Interviewer: The target is a POTRA domain-containing protein from Comamonadaceae.
Target sequence: MPKSCPEKKKYRVLLKRAALAIALIVGGWYFVTPTYDRSHYSPRRVYRLDYYEASWLQRLTHMDMRYPHVIRLYRVEPRTLLGTSDVVDLWINGQLYWYLNPPMNKVRVGRDVVFENIPPECADCPPLTDAEIMP
Starting binder sequence: DEILRRILQILQPMLQEMLRKIIAEERELDRGEDGGGPPPFDSERMRRQMRRRIREIQFLIRILQIILRLL

Predicted structure:
Amino acid sequence: MPKSCPEKKKYRVLLKRAALAIALIVGGWYFVTPTYDRSHYSPRRVYRLDYYEASWLQRLTHMDMRYPHVIRLYRVEPRTLLGTSDVVDLWINGQLYWYLNPPMNKVRVGRDVVFENIPPECADCPPLTDAEIMP
Amino acid sequence: DEILRRILQILQPMLQEMLRKIIAEERELDRGEDGGGPPPFDSERMRRQMRRRIREIQFLIRILQIILRLL
């Protein structure tokens, strides 16, 4: 029985250290993970913008911003990340523009977020209307 | 324990300042007095998110105070 008592104490210490490590990992993950806000699809659903509220870490490092977000642009099929913005403040102007009619080939969100060199959704389709560009 | 206490003591005033700023910004949004231009594009959604953030900061401050008391 010599290992049962020291093994129990060693096992309890290992369990406590494991629980602390898990708590730190979960807490750290929460602190650095942006919170999903919403998505907008392009007019023909070839592209998608995902909006995320800035993480706690990002908020602490950008305390001058009122409405901090991170925006990601995806192609839907195949699912491909085309770009990720820096932390930006959408307080003043968060208007979405699908400037996909050549030669513009860009997606804009507000004043500070621009995704350049974005191909048209469809080569033979009619140009997007003003209502489709600015939904 | 001593390092953790110091980190939490630094973090607490930062969270309280964030809380104060967000509350002020929500009041500014509710008053509609933020410059005479059109309101932000989706002000109701923004207000709901700010209220949620306020509750989260208040919760984090309470947890932080409890942890400091136990240390």
Every structure and every change in binding discussed here is computed by a model, not measured in the lab. So if I introduce Leu29→Phe/Arg53→Tyr/Leu60→Asn, does predicted binding go down?

Designer: In the starting binder, Leu29 on helix 1 packs on the target's Trp91. On helix 2, Arg53 forms a salt bridge with the target's Glu53 and lies against Trp56 and Arg59, while Leu60 also packs on Trp56. Yes, predicted binding drops. The model doesn't settle on a placement for this candidate, so its new contacts can't be read. One plausible cost is polar Asn replacing greasy Leu beside Trp56, but the three mutations can't be separated. The start remains the working design.

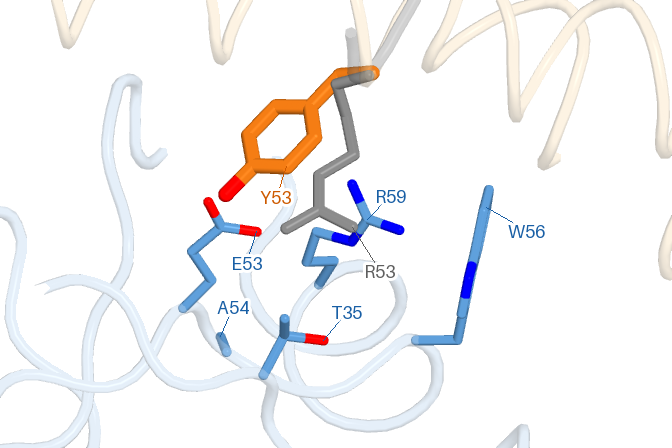
Arg53→Tyr on the binder, with the old side chain in gray, the new one in orange, and the target's Thr35, Glu53, Trp56 and Arg59 in blue. These views use one predicted model apiece and draw its polar contacts as dashes; a bond that most other predictions lack is treated as absent in the text.

Interviewer: Identify the predicted impact of Met18→Val/Phe41→Tyr/Glu56→Tyr on binding strength.

Designer: Met18, midway along helix 1, packs on the target's Trp56, Arg59, Leu60 and Met63. Phe41, in the loop, only grazes Gln95, and Glu56 on helix 2 lies against Trp56. Predicted binding strength decreases sharply. Again there is no trustworthy pose to inspect. Val is shorter than Met and probably fills less of that four-residue patch, though the other two mutations may share the blame. The working design is unchanged.

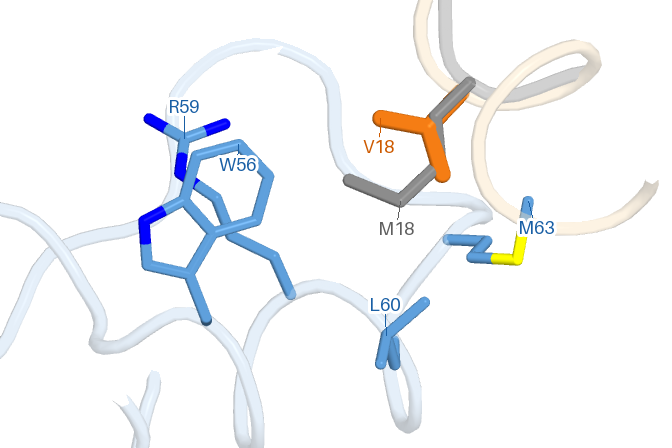
Met18→Val laid onto the earlier design's pose, near the target's Trp56, Arg59, Leu60 and Met63.

Interviewer: Does Lys21→Phe/Gln49→Asn strengthen or weaken the predicted complex with the target?

Designer: Lys21 on helix 1 hydrogen-bonds to the backbone of the target's Met63. Gln49 on helix 2 hydrogen-bonds to Asp37 and Tyr67, and packs on Glu53 and Tyr67. The pair weakens the predicted complex. The variant's own contacts stay unresolved, but Phe has no polar group to replace Lys21's hydrogen bond, and Asn is shorter than Gln. Neither mutation is carried forward.

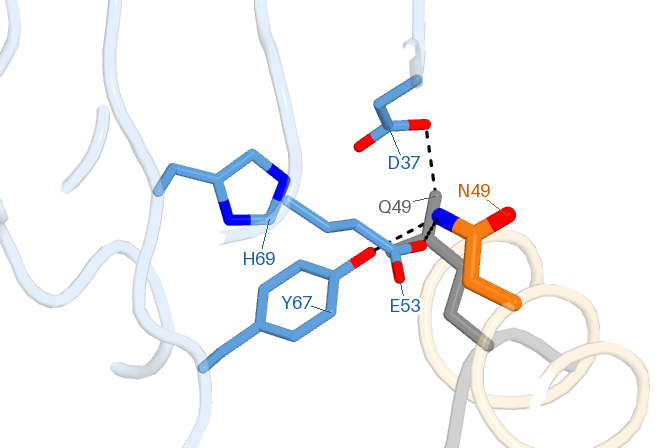
Gln49→Asn on the binder, beside the target's Asp37, Glu53 and Tyr67.

Interviewer: Is the predicted effect of Glu25→Asn on affinity positive, negative, or null?

Designer: Glu25, in the later part of helix 1, packs on the target's Arg66. The predicted effect is positive. Asn25 keeps Arg66 and adds packing on Trp91, while the binder's Arg53 loses its packing on Trp56. Asn is smaller and uncharged, which may suit the spot beside Trp91. Still, losing a negative charge near Arg66 would not obviously help, so the explanation is incomplete. Asn25 joins the working design.

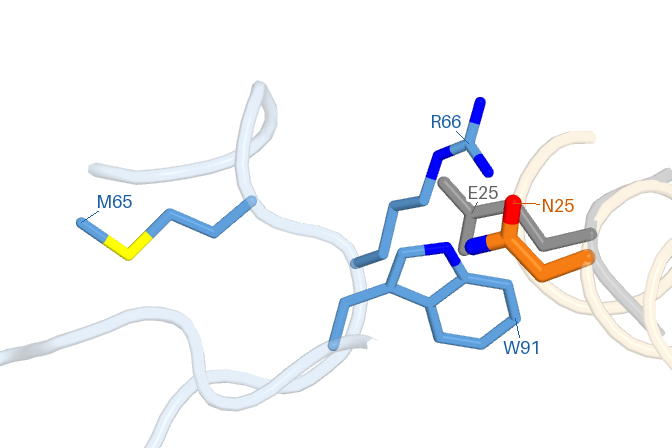
Glu25→Asn on the binder, with the target's Arg66 and Trp91.

Interviewer: In what direction, if any, would Met18→Tyr/Asn25→Met/Arg45→Asp move predicted binding?

Designer: Met18 still covers Trp56, Arg59, Leu60 and Met63, and Asn25 touches Arg66 and Trp91. Arg45, early in helix 2, pairs with the target's Asp37 by salt bridge and hydrogen bond, although it sits near the like-charged Arg38. The predicted direction is downward. Tyr18 keeps all four of Met18's partners, Met25 trades Trp91 for Asp64, and Asp45 pairs with Arg38 instead of Asp37. The whole pose shifts. Placing Asp near the target's Asp37 probably costs something, but the mutations aren't isolated. Asn25 stays, and this candidate is dropped.

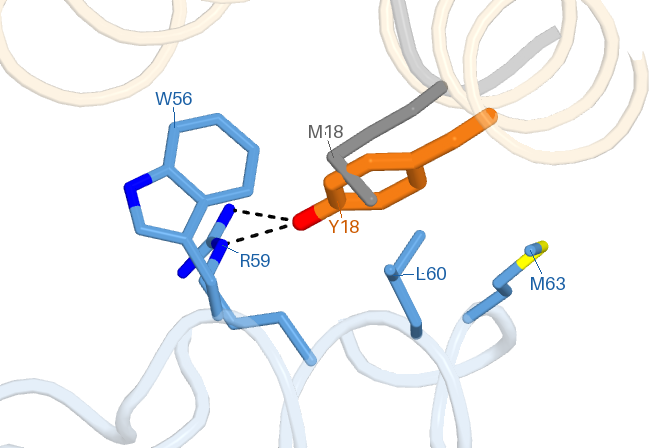
Met18→Tyr on the binder, facing the target's Trp56, Arg59, Leu60 and Met63.

Interviewer: So if I introduce Phe41→His/Arg45→Tyr/Gln49→Tyr, does predicted binding go down?

Designer: In the working design, Phe41 packs on the target's Arg38, Arg45 holds Asp37, and Gln49 hydrogen-bonds to Asp37, Glu53 and Tyr67. Yes, it is expected to drop. His41 gains hydrogen bonds to Arg38 and Tyr67, but Tyr45 keeps only a hydrogen bond to Asp37, and Tyr49 packs without any hydrogen bonds. The pose shifts too. Giving up Arg45's charge pairing is a likely part of the loss. The working design stands.

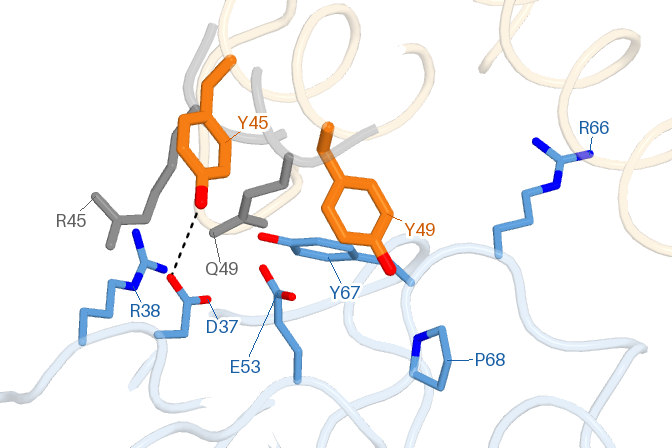
Arg45→Tyr and Gln49→Tyr on the binder, around the target's Asp37, Arg38, Glu53 and Tyr67.

Interviewer: Identify the predicted impact of Met46→Asp/Arg53→Ala/Glu56→Leu on binding strength.

Designer: Met46 on helix 2 packs on the target's Tyr67 and Trp91. Arg53 bridges to Glu53 and packs on Arg59, and Glu56 packs on Trp56. Predicted binding strength decreases by a large margin. No reliable arrangement emerges for the variant. A charged Asp between two aromatic residues is a probable problem, yet Ala53 and Leu56 could contribute. All three mutations are left behind.

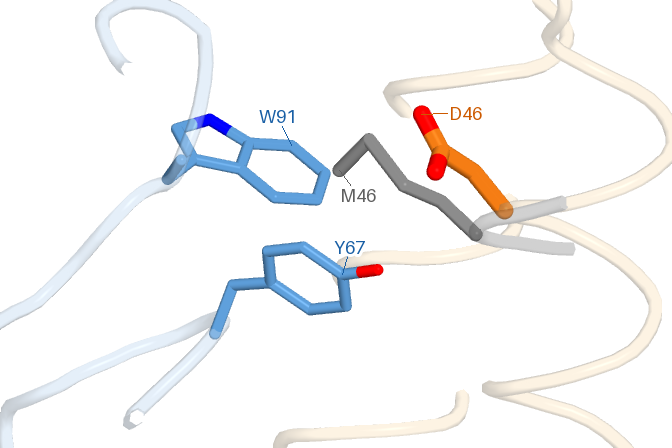
Met46→Asp laid onto the earlier design's pose, near the target's Tyr67 and Trp91.

Interviewer: Does Met46→Lys/Arg53→Thr strengthen or weaken the predicted complex?

Designer: The same two residues are at stake: Met46 against Tyr67 and Trp91, and Arg53 with its salt bridge to the target's Glu53. The pair weakens the predicted complex. Lys46 keeps both aromatic partners and adds a hydrogen bond to Trp91's backbone, while Thr53 hydrogen-bonds to Arg59. Thr cannot replace Arg's salt bridge, which may matter, and Gln49 also loses its hydrogen bonds to Asp37 and Tyr67. The working design keeps Met46 and Arg53.

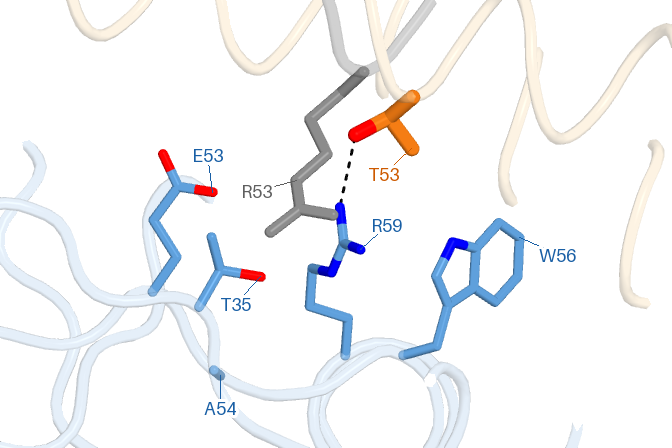
Arg53→Thr on the binder, with the target's Thr35, Glu53, Trp56 and Arg59.

Interviewer: Is the predicted effect of Ile22→Tyr/Pro38→Glu on affinity positive, negative, or null?

Designer: Neither Ile22 on helix 1 nor Pro38 in the loop has a steady contact with the target. The predicted effect is positive. Tyr22 just reaches Arg59 and Glu38 just reaches Gln95. Elsewhere, Asn25 gains a hydrogen bond to Arg66's backbone and Met50 packs on Tyr67. The direct contacts are too slight to explain the gain or divide the credit. Both mutations enter the working design.

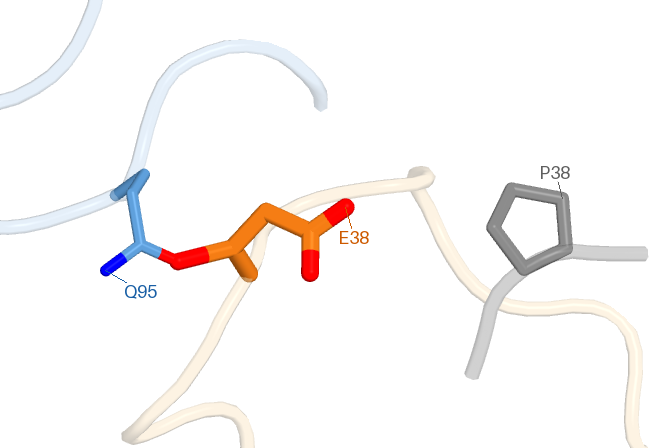
Pro38→Glu near the target's Gln95, with the old binder laid onto the new pose.

Interviewer: In what direction, if any, would Met18→Ala move predicted binding?

Designer: Met18 again spans Trp56, Arg59, Leu60 and Met63. Downward, according to the prediction. Ala18 only brushes Met63. Here the mutation stands alone, so the drop belongs to it, and the likely reason is Ala's much smaller nonpolar surface. Met18 remains.

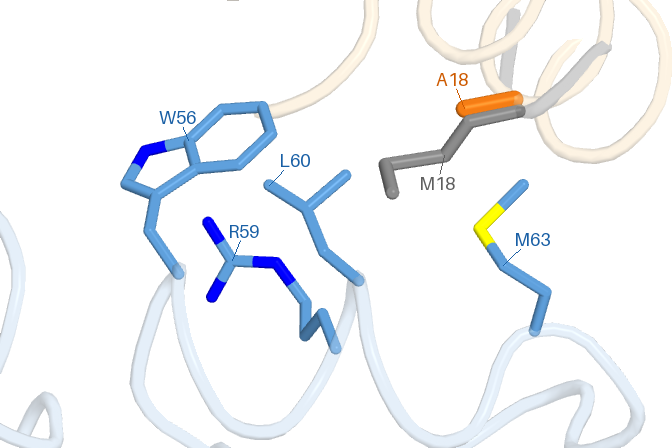
Met18→Ala on the binder, beside the target's Trp56, Arg59, Leu60 and Met63.

Interviewer: So if I introduce Lys21→Asn/Gly32→Met/Arg53→Leu, does predicted binding go down?

Designer: Lys21 hydrogen-bonds to Met63's backbone, and Gly32, at the end of helix 1, has no steady contact. Arg53 bridges to the target's Glu53, hydrogen-bonds to Thr35 and packs on Arg59. No, it is predicted to go up. Asn21 now merely grazes Met63 and Met32 grazes Ile92, while Leu53 packs on Trp56 and Arg59. Tyr22 also gains packing on Trp56 and a hydrogen bond to Arg59. Leu53 may help by adding nonpolar contact and removing a like charge near Arg59, but the credit is shared. All three mutations are carried forward.

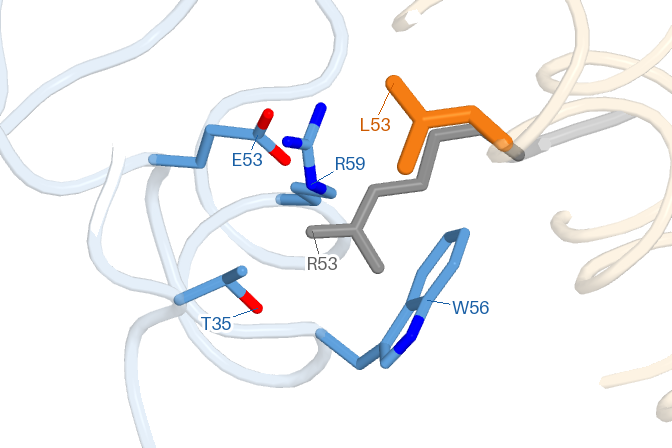
Arg53→Leu on the binder, with the target's Thr35, Glu53, Trp56 and Arg59.

Interviewer: Identify the predicted impact of Leu15→Arg/Phe41→Met/Leu60→Arg on binding strength.

Designer: The binder's Leu15 on helix 1 lightly touches the target's Leu60. Phe41 has no steady contact now, and the binder's own Leu60 packs on Trp56. Predicted binding strength decreases sharply. Arg15 loses its contact, Met41 gains Gly94 and Gln95, and Arg60 still packs on Trp56. Nearby, Leu11 and Met14 each lose a nonpolar contact. Putting charge where Leu15 faced a greasy neighbor probably hurts, though the mutations came together. The working design is untouched.

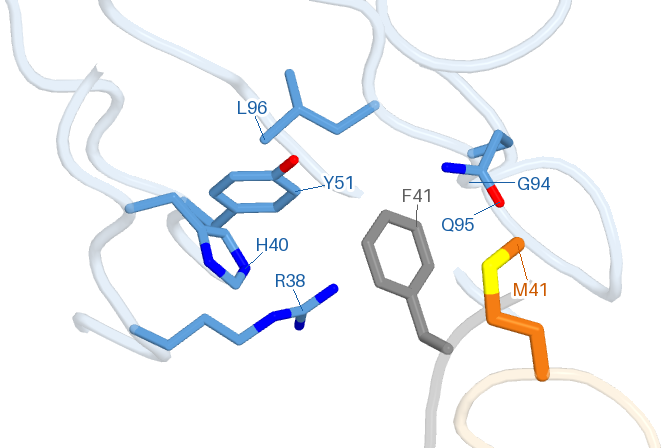
Phe41→Met on the binder, near the target's Arg38, Gly94 and Gln95.

Interviewer: Does Asn25→Gln/Glu56→Ile strengthen or weaken the predicted complex?

Designer: Asn25 now hydrogen-bonds to Arg66, both side chain and backbone, and packs on Arg66 and Trp91. Glu56 hydrogen-bonds to the target's Tyr30 and Trp56, and packs on Trp56. The pair weakens the predicted complex greatly. The variant's pose is too uncertain to interpret. Ile cannot make Glu56's side-chain hydrogen bonds, a likely cost, but Gln25's share is unclear. Both original residues stay.

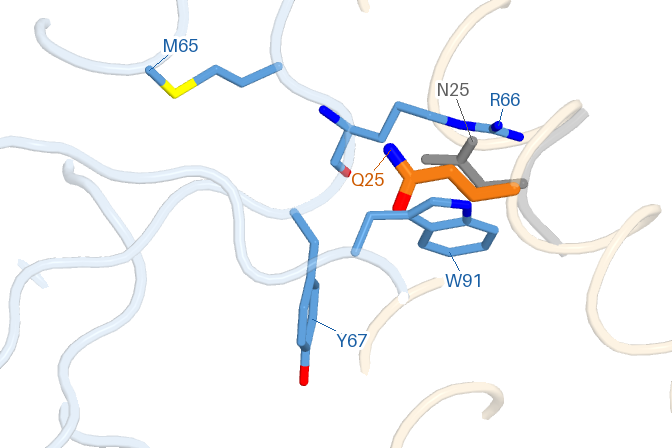
Asn25→Gln laid onto the earlier design's pose, near the target's Arg66, Tyr67 and Trp91.

Interviewer: Is the predicted effect of Met18→Ala on affinity positive, negative, or null in this newer working design?

Designer: Met18 has the same four partners as before. The predicted effect is negative. Ala18 packs only on Met63, and Asn25 loses its hydrogen bond to Arg66's side chain. As in the earlier background, Ala probably offers too little nonpolar surface. Met18 is retained.

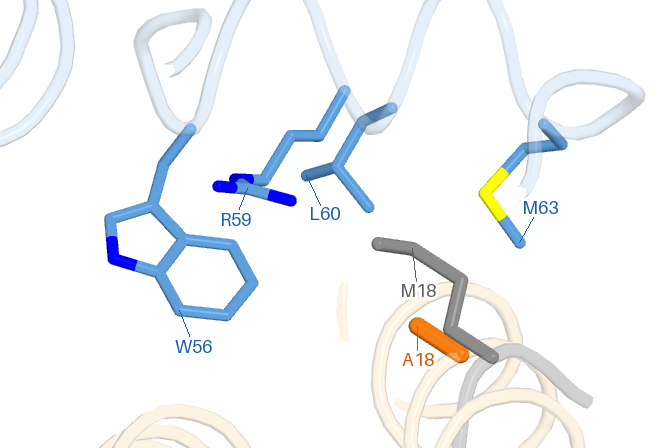
Met18→Ala in the newer working design, with the target's Trp56, Arg59, Leu60 and Met63.

Interviewer: In what direction, if any, would Asn25→Ser/Met32→Leu/Leu53→Phe move predicted binding?

Designer: Asn25 holds Arg66 and Trp91, Met32 grazes Ile92, and Leu53 packs on Trp56 and Arg59. No clear direction; the prediction stays about level. Ser25 keeps the packing but loses the hydrogen bonds, Leu32 packs on Ile92, and Phe53 keeps Leu53's partners. Gains and losses may offset each other, but the contacts can't prove it. The working design keeps Asn25, Met32 and Leu53.

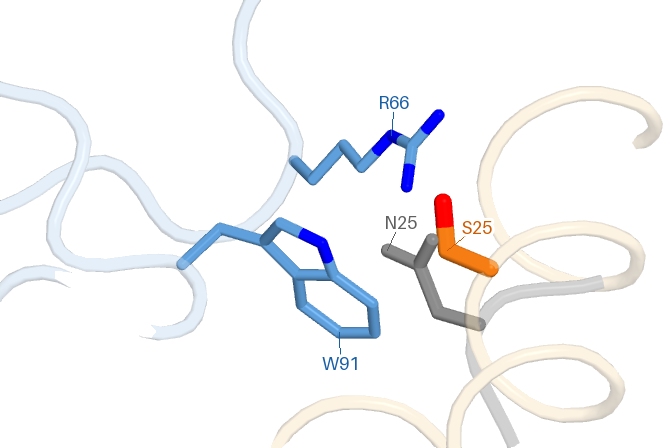
Asn25→Ser on the binder, beside the target's Arg66 and Trp91.

Interviewer: So if I introduce Asn25→Gln by itself, does predicted binding go down?

Designer: Asn25 offers its hydrogen bonds to Arg66 and packing on Trp91. Yes, a drop is predicted. Gln25 packs only on Arg66. Gln has the same polar group on a longer chain, so size is the likely issue. Asn25 stays.

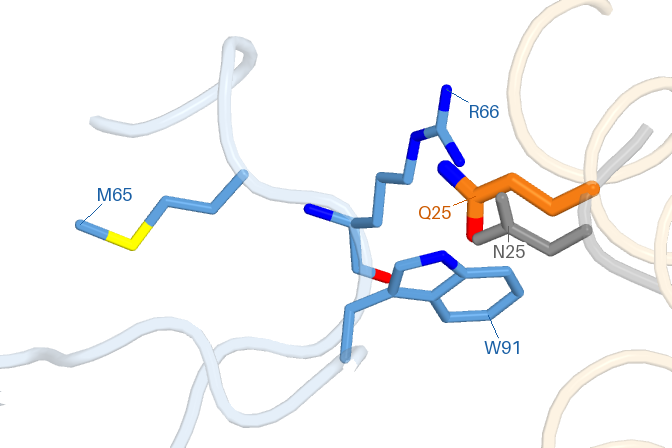
Asn25→Gln alone on the binder, with the target's Arg66 and Trp91.

Interviewer: Identify the predicted impact of Asn25→Gln/Phe41→His on binding strength.

Designer: Asn25 has the contacts just described, and Phe41 has no steady one. Predicted binding strength decreases. Gln25 again keeps only Arg66, and His41 touches nothing steadily. The loss of Asn25's contacts is the likelier cause, since Gln25 alone is also predicted to weaken binding. Neither mutation is adopted.

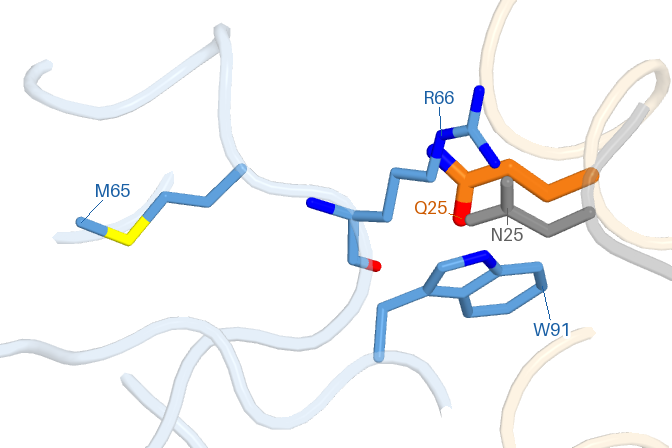
Asn25→Gln from the paired candidate, near the target's Arg66 and Trp91.

Interviewer: Which design is best overall?

Designer: The candidate that brought in Asn21, Met32 and Leu53, on top of Asn25, Tyr22 and Glu38. It is predicted to bind far better than the start.
Final binder sequence: DEILRRILQILQPMLQEMLRNYIANERELDRMEDGGGEPPFDSERMRRQMRRLIREIQFLIRILQIILRLL

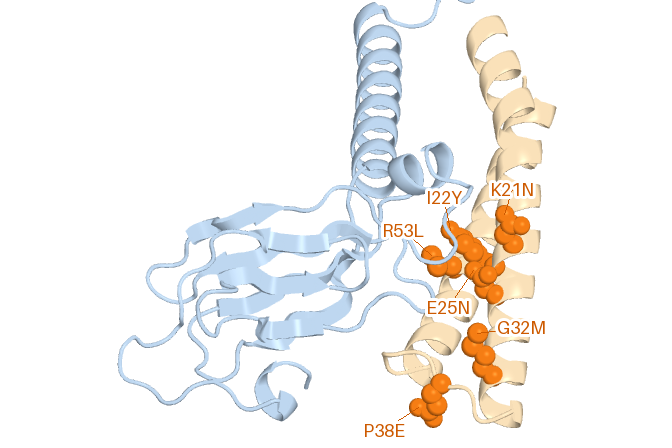
The whole final complex, with the target in pale blue, the binder in pale orange, and the side chains that differ from the start as orange spheres.

Interviewer: What does this target want from a binder?

Designer: The predictions favor a long, flexible nonpolar side chain at binder position 18, against the target's Trp56, Arg59, Leu60 and Met63. Ala fails there alone, twice; Val and Tyr fail only in company. At position 25 they favor compact, polar Asn, which reaches both Arg66 and Trp91. Gln is worse on its own, while Ser holds level in a mixed candidate.

Around Trp56, the predictions support nonpolar Leu at binder positions 53 and 60. Phe53 appears tolerable, and Tyr22 may help. Glu56 is worth keeping for its hydrogen bonds to Tyr30 and Trp56, since every candidate replacing it fares far worse, though always alongside other mutations.

At the other end, Met46 suits Tyr67 and Trp91, Arg45 pairs with Asp37, and Gln49 serves a polar cluster of Asp37, Glu53 and Tyr67. Replacing any of these coincides with weaker predicted binding, but never in isolation. What to avoid, then, is trimming Met18, lengthening Asn25 to Gln and, more tentatively, putting charge into the nonpolar patches or reversing it beside Asp37.